# Minibinder design against a *Glaesserella parasuis* protein kinase domain-containing protein

Target, a protein kinase domain-containing protein from *Glaesserella parasuis*: MGLTKNLNSASTALTQIGQKMGTSQYMSPEILSGGDYSIQSDIFAIGVVMEELQLDSKYDKIMQKCTARKPKDRYMSVQEIINDINHLMGE

Starting minibinder: DDDDDEDEELELLDLADFRELTRKFVKIIIKKKGSDPEETFFRVKSAVNKLTAIFEWRLRYRRIRRAKKLKKKQ

This is the structural model for those sequences.
Amino acid sequence: MGLTKNLNSASTALTQIGQKMGTSQYMSPEILSGGDYSIQSDIFAIGVVMEELQLDSKYDKIMQKCTARKPKDRYMSVQEIINDINHLMGE
Amino acid sequence: DDDDDEDEELELLDLADFRELTRKFVKIIIKKKGSDPEETFFRVKSAVNKLTAIFEWRLRYRRIRRAKKLKKKQ
Repeated sequence: MGLTKNLNSASTALTQIGQKMGTSQYMSPEILSGGDYSIQSDIFAIGVVMEELQLDSKYDKIMQKCTARKPKDRYMSVQEIINDINHLMGE
Repeated sequence: DDDDDEDEELELLDLADFRELTRKFVKIIIKKKGSDPEETFFRVKSAVNKLTAIFEWRLRYRRIRRAKKLKKKQ
């Protein structure tokens, strides 16, 4: 186990823990490649949760934008996601 | 070369929005017509648990990076 080996860096240790705990599918491509964590990394994870929850198909475009491969193509904030959800909920 | 500080500020601003997003997911799940009540309960619990885990994972990552950054400045 990676935890018993006393890992070299905090970022690497945290990524390995997530992989062993079965949360690696929530990690964005840039985090898996050793990149820095950002709000876009959280937005990617949110999109994966949307997929796993099998929400109504009208939310598919929101999910797809959350999980865009490049961070710059994702939402810039969680509030933007909320705004799109509110619009689709029949505001 | 100090872009990390700006990212940390943005993370703090997203806390309240993250909780509101969780409430929206729960509302979407509960509003789905034709769903079995027990299945609906499990889906709500799963959504809350998964989003909470993501949020806690983010907090652990931030804490570790802050500790590493402070050590580097010495």

All structures and binding outcomes described here were predicted computationally, and none was measured in an assay.

## Contacts around target Val49 and Met89

In round 1, with L51Y installed, the binder was predicted to be inferior to the reference (the best design so far, here the starting one). Tyr51 in helix 2 rested on target Val49, as leucine had, but binder Lys50 lost Val49 and Leu21 lost target Val78. The bulkier ring may have disturbed the surrounding packing, and the mutation was discarded.

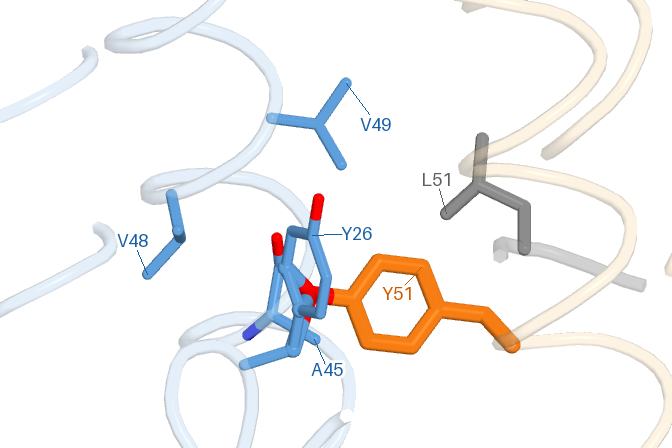
L51Y beside target Tyr26, Ala45 and Val49, with the old side chain in gray, the new in orange and target residues in blue. In every panel, a dashed line is a polar contact in that particular model; a bond that most other predictions lack is treated as absent in the text.

Following L21W+K27F+K31I in round 2, the binder was expected to bind far less tightly, and no reliable complex emerged. In helix 1, Leu21 had nestled among target Ile46, Val78 and Ile82, while both lysines lay against target Met89. Tryptophan may have been too large for the leucine's site, although its effect was not isolated.

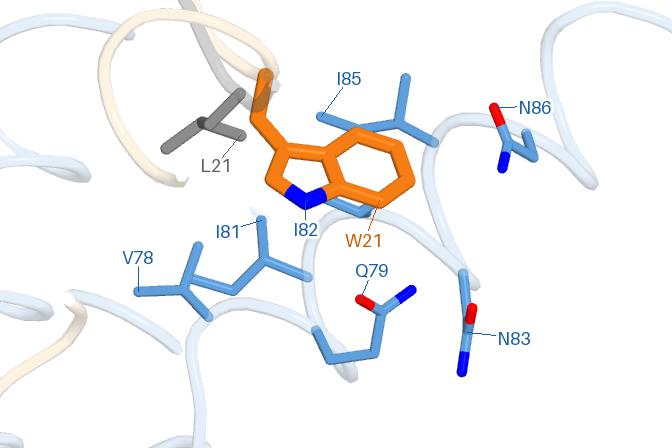
L21W among target Val78, Ile81, Ile82 and Ile85.

Round 3 introduced K31L, which left predicted binding about as it was. Lys31 had touched target Met89, whereas leucine found no lasting partner, suggesting that this contact contributed little. The reference was retained.

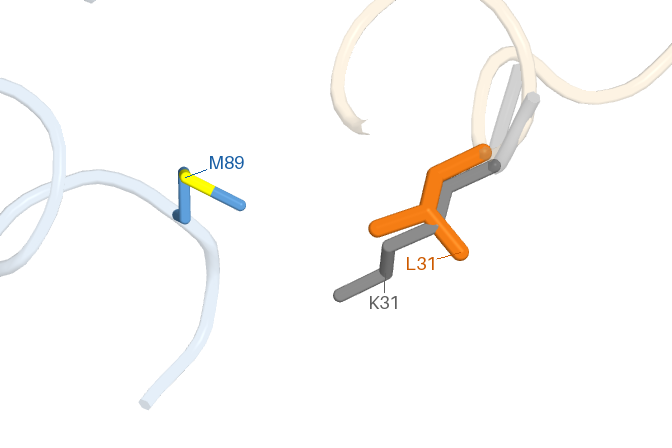
K31L near target Met89.

## The surfaces around target Leu53 and Ile85

In round 4, K27L+K32Q+S46F strengthened predicted binding. Leu27 preserved the lysine's contact with target Met89. Loop residue 32, previously unengaged, now hydrogen-bonded to the backbone of target Gln54 and Asp56 and leaned on Leu55. In helix 2, where Ser46 had only grazed target Leu53, phenylalanine reached Leu14, Ile17, Glu52 and Leu53.

The binder shifted, giving up the salt bridge from its Lys50 to target Glu52. Added nonpolar burial and backbone hydrogen bonding plausibly outweighed that loss, but no single mutation could be credited. All three were carried forward in the new reference.

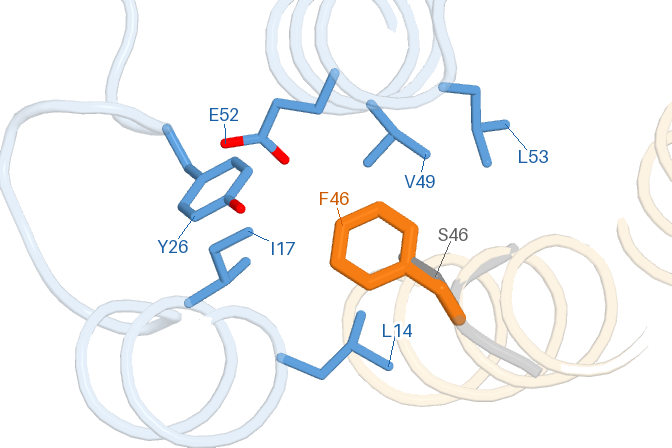
S46F with target Leu14, Ile17, Glu52 and Leu53.

With L21F+E39D+R58Q installed in round 5, the model indicated an inferior binder. Phe21 added target Ile81 and Ile85 to the leucine's partners, but binder Lys24 and Phe25 lost Ile85. Gln58 lay against target Tyr37 and Asp42 without the arginine's salt bridge to Asp42, and position 39 remained unengaged. Crowding in helix 1 or the missing charge could have been responsible.

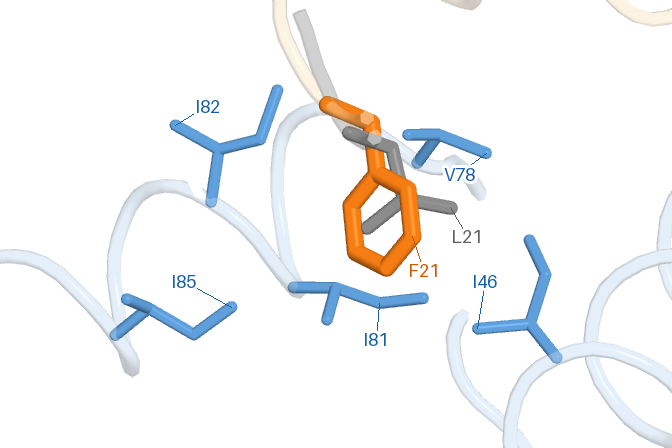
L21F among target Ile46, Val78, Ile81, Ile82 and Ile85.

Round 6 tested I28W+E39V+Y61L, after which predicted binding was much weaker and the binder could not be placed with confidence. Ile28 had fitted against target Leu55, Tyr59 and Ile85, Tyr61 had rested on target Tyr37, and Glu39 had lacked a partner. Overfilling the first site or removing the aromatic pairing were both plausible causes.

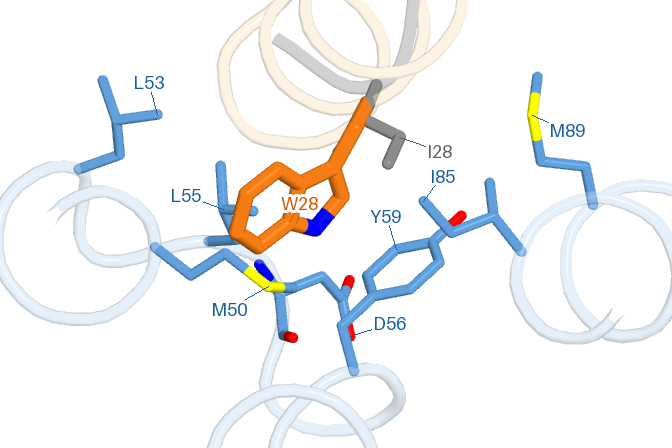
I28W with target Leu55, Tyr59, Ile85 and Met89.

## Target Asp42 and the flanking helix 1 contacts

In round 7, the helix 2 mutation W57R strengthened computed binding. Tryptophan had packed only on target Tyr37 in the reference. Arginine kept that contact, reached target Ile17 and Met21, and formed a salt bridge with Asp42, while binder Tyr61 gained a hydrogen bond to the Tyr37 backbone. A long aliphatic stem with a positive tip appeared well suited to this nonpolar patch beside an acid. The variant became the reference.

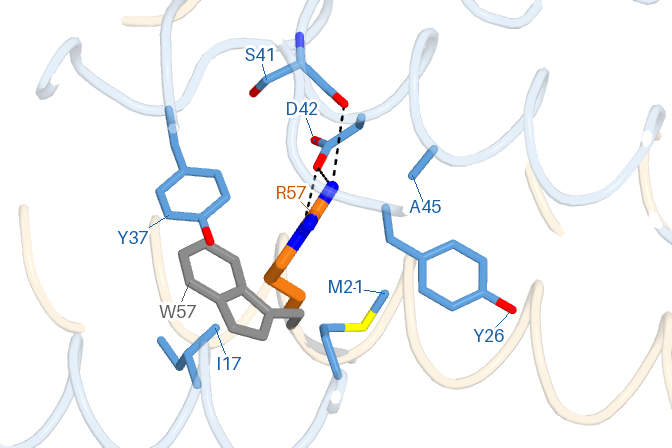
W57R with target Ile17, Met21, Tyr37 and Asp42.

F18M+L21Q+Y61D greatly weakened predicted binding in round 8, leaving no dependable model of the complex. Phe18 and Leu21 had both covered target Ile46 and Val78, and Tyr61 had engaged target Tyr37. Glutamine would have brought a polar amide into a hydrophobic site and aspartate would have removed the ring, but their costs could not be separated.

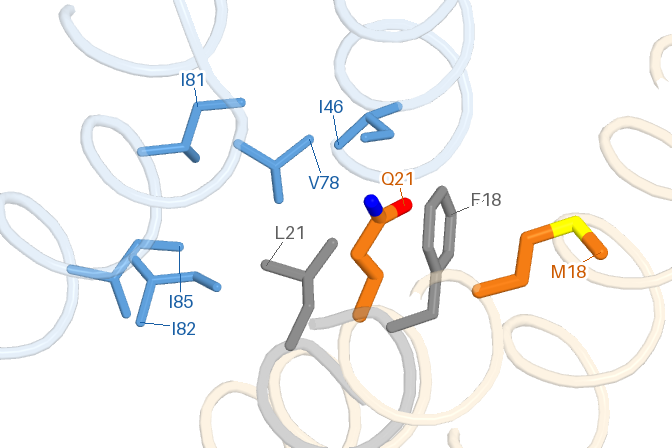
L21Q and F18M with target Ile46, Val78 and Ile82.

With K31R in round 9, the binder was modelled as roughly equivalent. Arginine lay more fully on target Met89, which lysine had only brushed in the reference. As in round 3, this contact seemed to matter little, and the mutation was not kept.

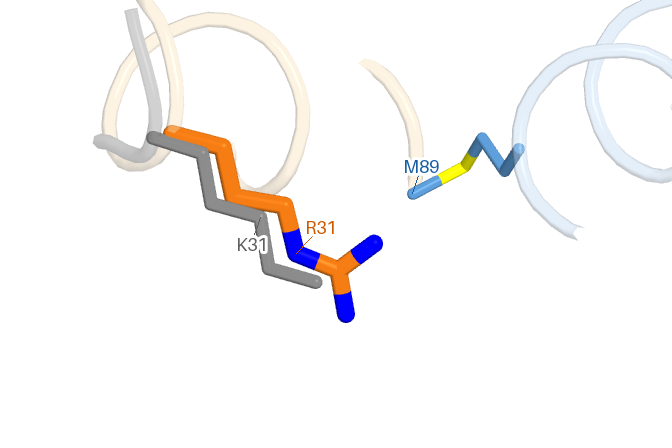
K31R beside target Met89.

Following K31R+A47V+R58S in round 10, the binder was expected to bind less tightly. Arg31 added a salt bridge to target Glu91, and Val47 touched target Leu53 as alanine had. Ser58 hydrogen-bonded to target Asp42 but lost the arginine's salt bridge and its packing on Ile39. Since K31R alone had been neutral, suspicion fell on the other two mutations.

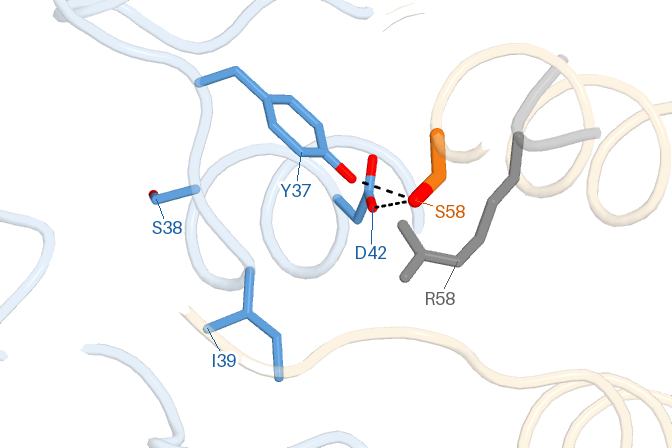
R58S with target Tyr37, Ile39 and Asp42.

## The middle of helix 2 and the periphery

In round 11, I29S+I54Y+I64S sharply weakened modelled binding. Ile54 had sat on target Asp42, Ala45 and Ile46. Tyrosine exchanged Ile46 for Tyr37 and hydrogen-bonded to Asp42 and the Ser41 backbone. Ser29 barely reached target Leu53, on which isoleucine had packed, and position 64 stayed unengaged. The binder moved and its Phe46 lost target Glu52 and Leu53, so the new hydrogen bonds apparently could not offset the disrupted packing.

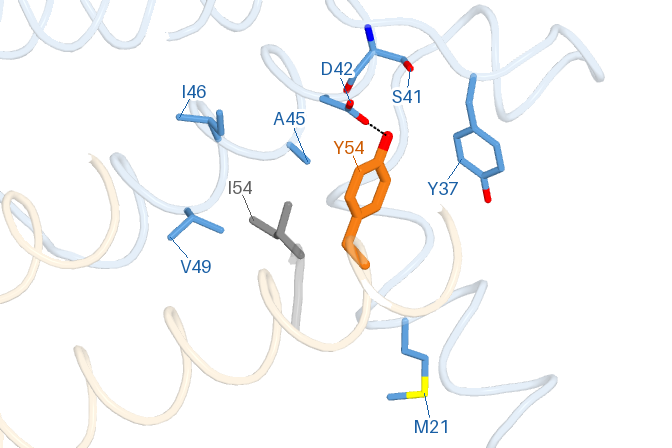
I54Y with target Tyr37, Ser41, Asp42, Ala45 and Ile46.

I54R alone, in round 12, weakened predicted binding by a large margin. Arginine merely skimmed target Tyr26, Tyr37, Ser41 and Ala45, and made no salt bridge with Asp42. The binder shifted, and its Leu21 and Phe25 lost target Val78 and Ile85, respectively. Unlike position 57, this site seemed to need a compact hydrophobe to seat the helix.

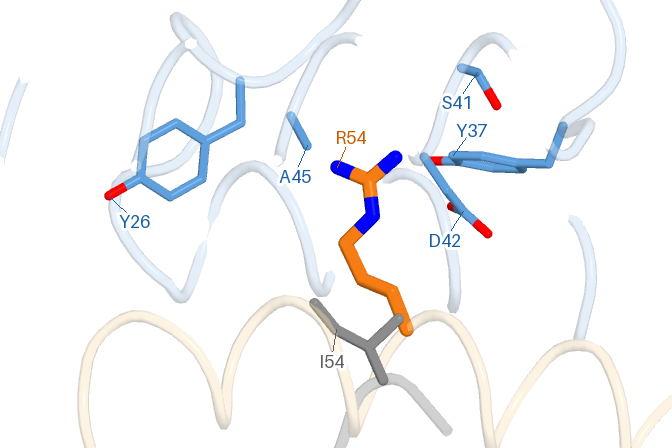
I54R with target Tyr26, Tyr37, Ser41 and Ala45.

With K50R+A53V+I64T installed in round 13, the binder was predicted to be about equivalent. Arg50 kept target Val49 and gained Met21 but lost the lysine's hydrogen bond and packing with Tyr26. Val53 lacked the alanine's faint contact with target Met21, and position 64 again had no partner. These small exchanges may have balanced out, and the reference stood.

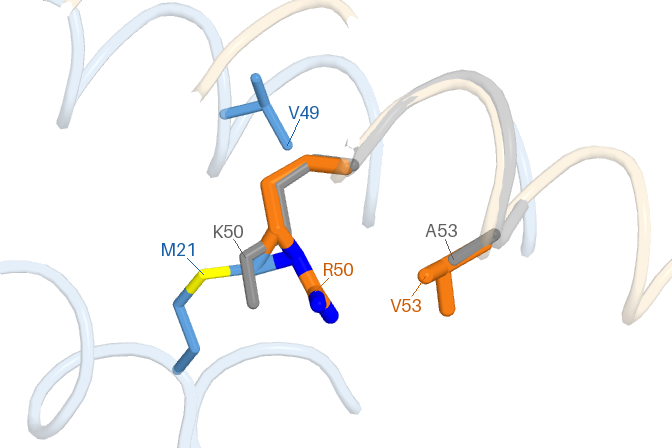
K50R and A53V near target Met21 and Val49.

Following D2E in round 14, the binder was expected to bind about as tightly as the reference. Neither acid at this N-terminal loop position made a steady contact with the target, and the mutation was not adopted.

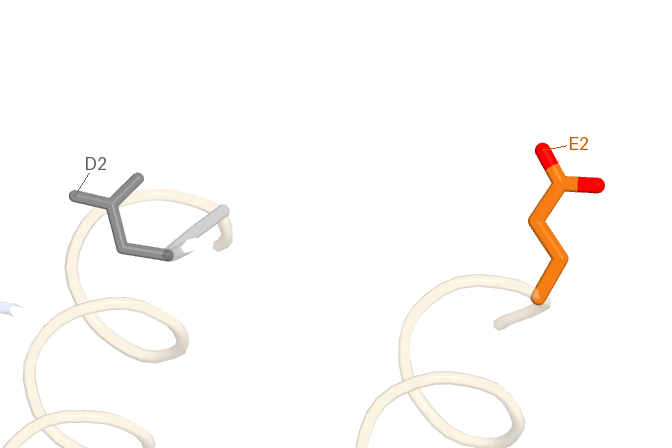
D2E, with no target residue close enough to be drawn.

## Contacts along both binder helices

In round 15, E20T+R57A+R58S weakened predicted binding. Thr20 maintained the glutamate's contact with target Ile82. Ala57 kept only target Met21 of the arginine's partners, and Ser58 hydrogen-bonded to target Tyr37 and Asp42. Both salt bridges to Asp42 were gone, a likely cause of the decline, although binder Phe18 also lost target Ile46 and Val78.

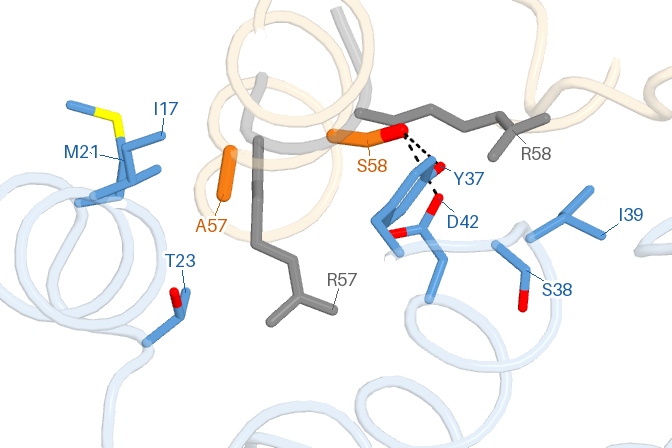
R57A and R58S with target Met21, Tyr37, Ile39 and Asp42.

L21Q+A53S+K68M markedly weakened computed binding in round 16, and no trustworthy binding position was found. Ala53 had scarcely touched the target and Lys68 had made no steady contact, whereas Leu21 had engaged target Ile46, Val78 and Ile82. Together with round 8, this pointed to the polar glutamine as the probable cause.

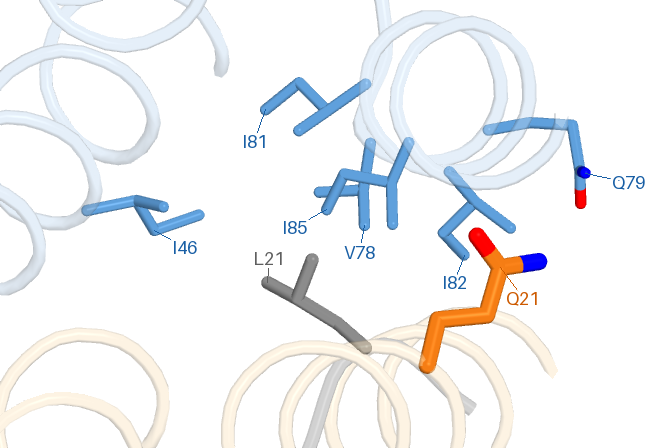
L21Q among target Ile46, Val78, Ile82 and Ile85.

With F18Y+L21V+K24V in round 17, the model gave an inferior binder. Tyr18 lost the phenylalanine's hold on target Ile46 and Val78, and the shorter Val21 kept Val78 and Ile82 but no longer reached Ile46. Val24 stayed on target Ile85 without the lysine's hydrogen bond to Asn86. Each mutation removed an interaction, so any could have contributed.

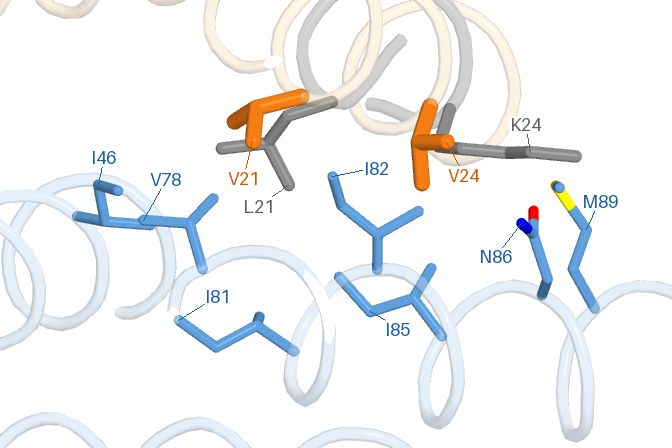
L21V and K24V with target Ile46, Ile82, Ile85 and Asn86.

Following L51Y+I54T+Y61F in round 18, the binder was predicted to bind far less tightly. Tyr51, replacing a leucine that had only grazed target Ile46, took over the former contacts of Ile54 with target Asp42, Ala45 and Ile46. Thr54 touched only target Tyr37, while Phe61 lost both the packing and the hydrogen bond that tyrosine had made there. Binder Phe46 left target Leu53, suggesting that helix 2 had been unseated.

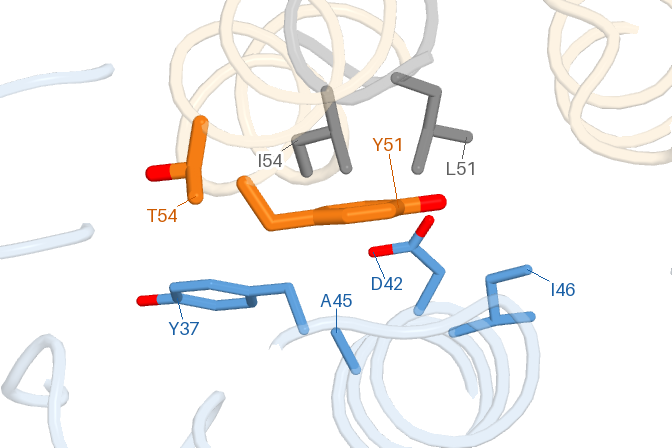
I54T and L51Y with target Tyr37, Asp42, Ala45 and Ile46.

In round 19, the single mutation A47D greatly weakened predicted binding. Alanine had packed on target Leu53. Aspartate pressed a carboxylate against target Val49 and Leu53, close to the like charge of Glu52. The binder shifted, and its Phe18 and Phe25 lost target Val78 and Ile85, respectively. Charge burial and repulsion probably both contributed.

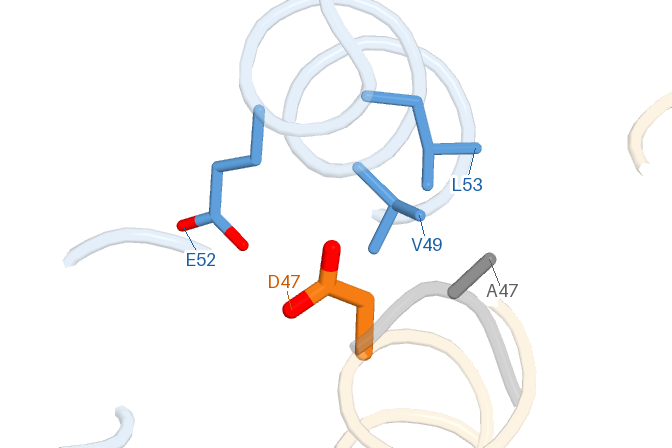
A47D with target Val49, Glu52 and Leu53.

## What the target asks of a binder

The best design was the round 7 reference, which carried K27L+K32Q+S46F+W57R. It was predicted to bind far better than the starting design, with a confidently modelled interface.

Its sequence: DDDDDEDEELELLDLADFRELTRKFVLIIIKQKGSDPEETFFRVKFAVNKLTAIFERRLRYRRIRRAKKLKKKQ

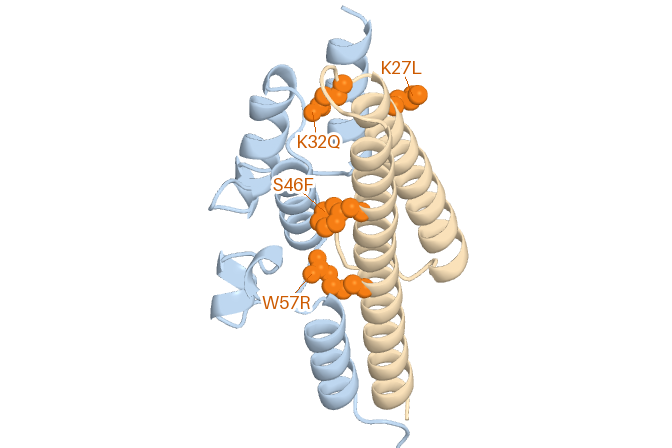
The final complex, with the target in pale blue, the binder in pale orange and side chains that differ from the start as orange spheres.

The predictions favored a closely fitted hydrophobic core. In helix 1, binder Phe18, Leu21, Phe25 and Ile28 covered the target surface formed by Ile46, Met50, Leu55, Val78, Ile82 and Ile85. Leucine suited position 21, where larger, smaller and polar replacements all accompanied weaker predicted binding, though never as single mutations. In helix 2, the models preferred isoleucine at 54, over target Ala45 and Ile46, and a small uncharged residue at 47, against target Leu53.

Around this core, the predictions favored arginines at binder positions 57 and 58 to pair with target Asp42, and Tyr61 against target Tyr37. They also favored binder Leu27, Gln32 and Phe46 as a group, engaging target Met89, the Gln54–Asp56 loop and Leu53, respectively. Binder positions 2 and 31 tolerated the changes tried, as did 50, 53 and 64 when changed together.

The clearest things to avoid, according to the models, were an acid at binder position 47, arginine at 54 and, in the starting design, tyrosine at 51. Combined mutations also argued against polar or oversized residues in the helix 1 core, and against giving up the salt bridges to target Asp42.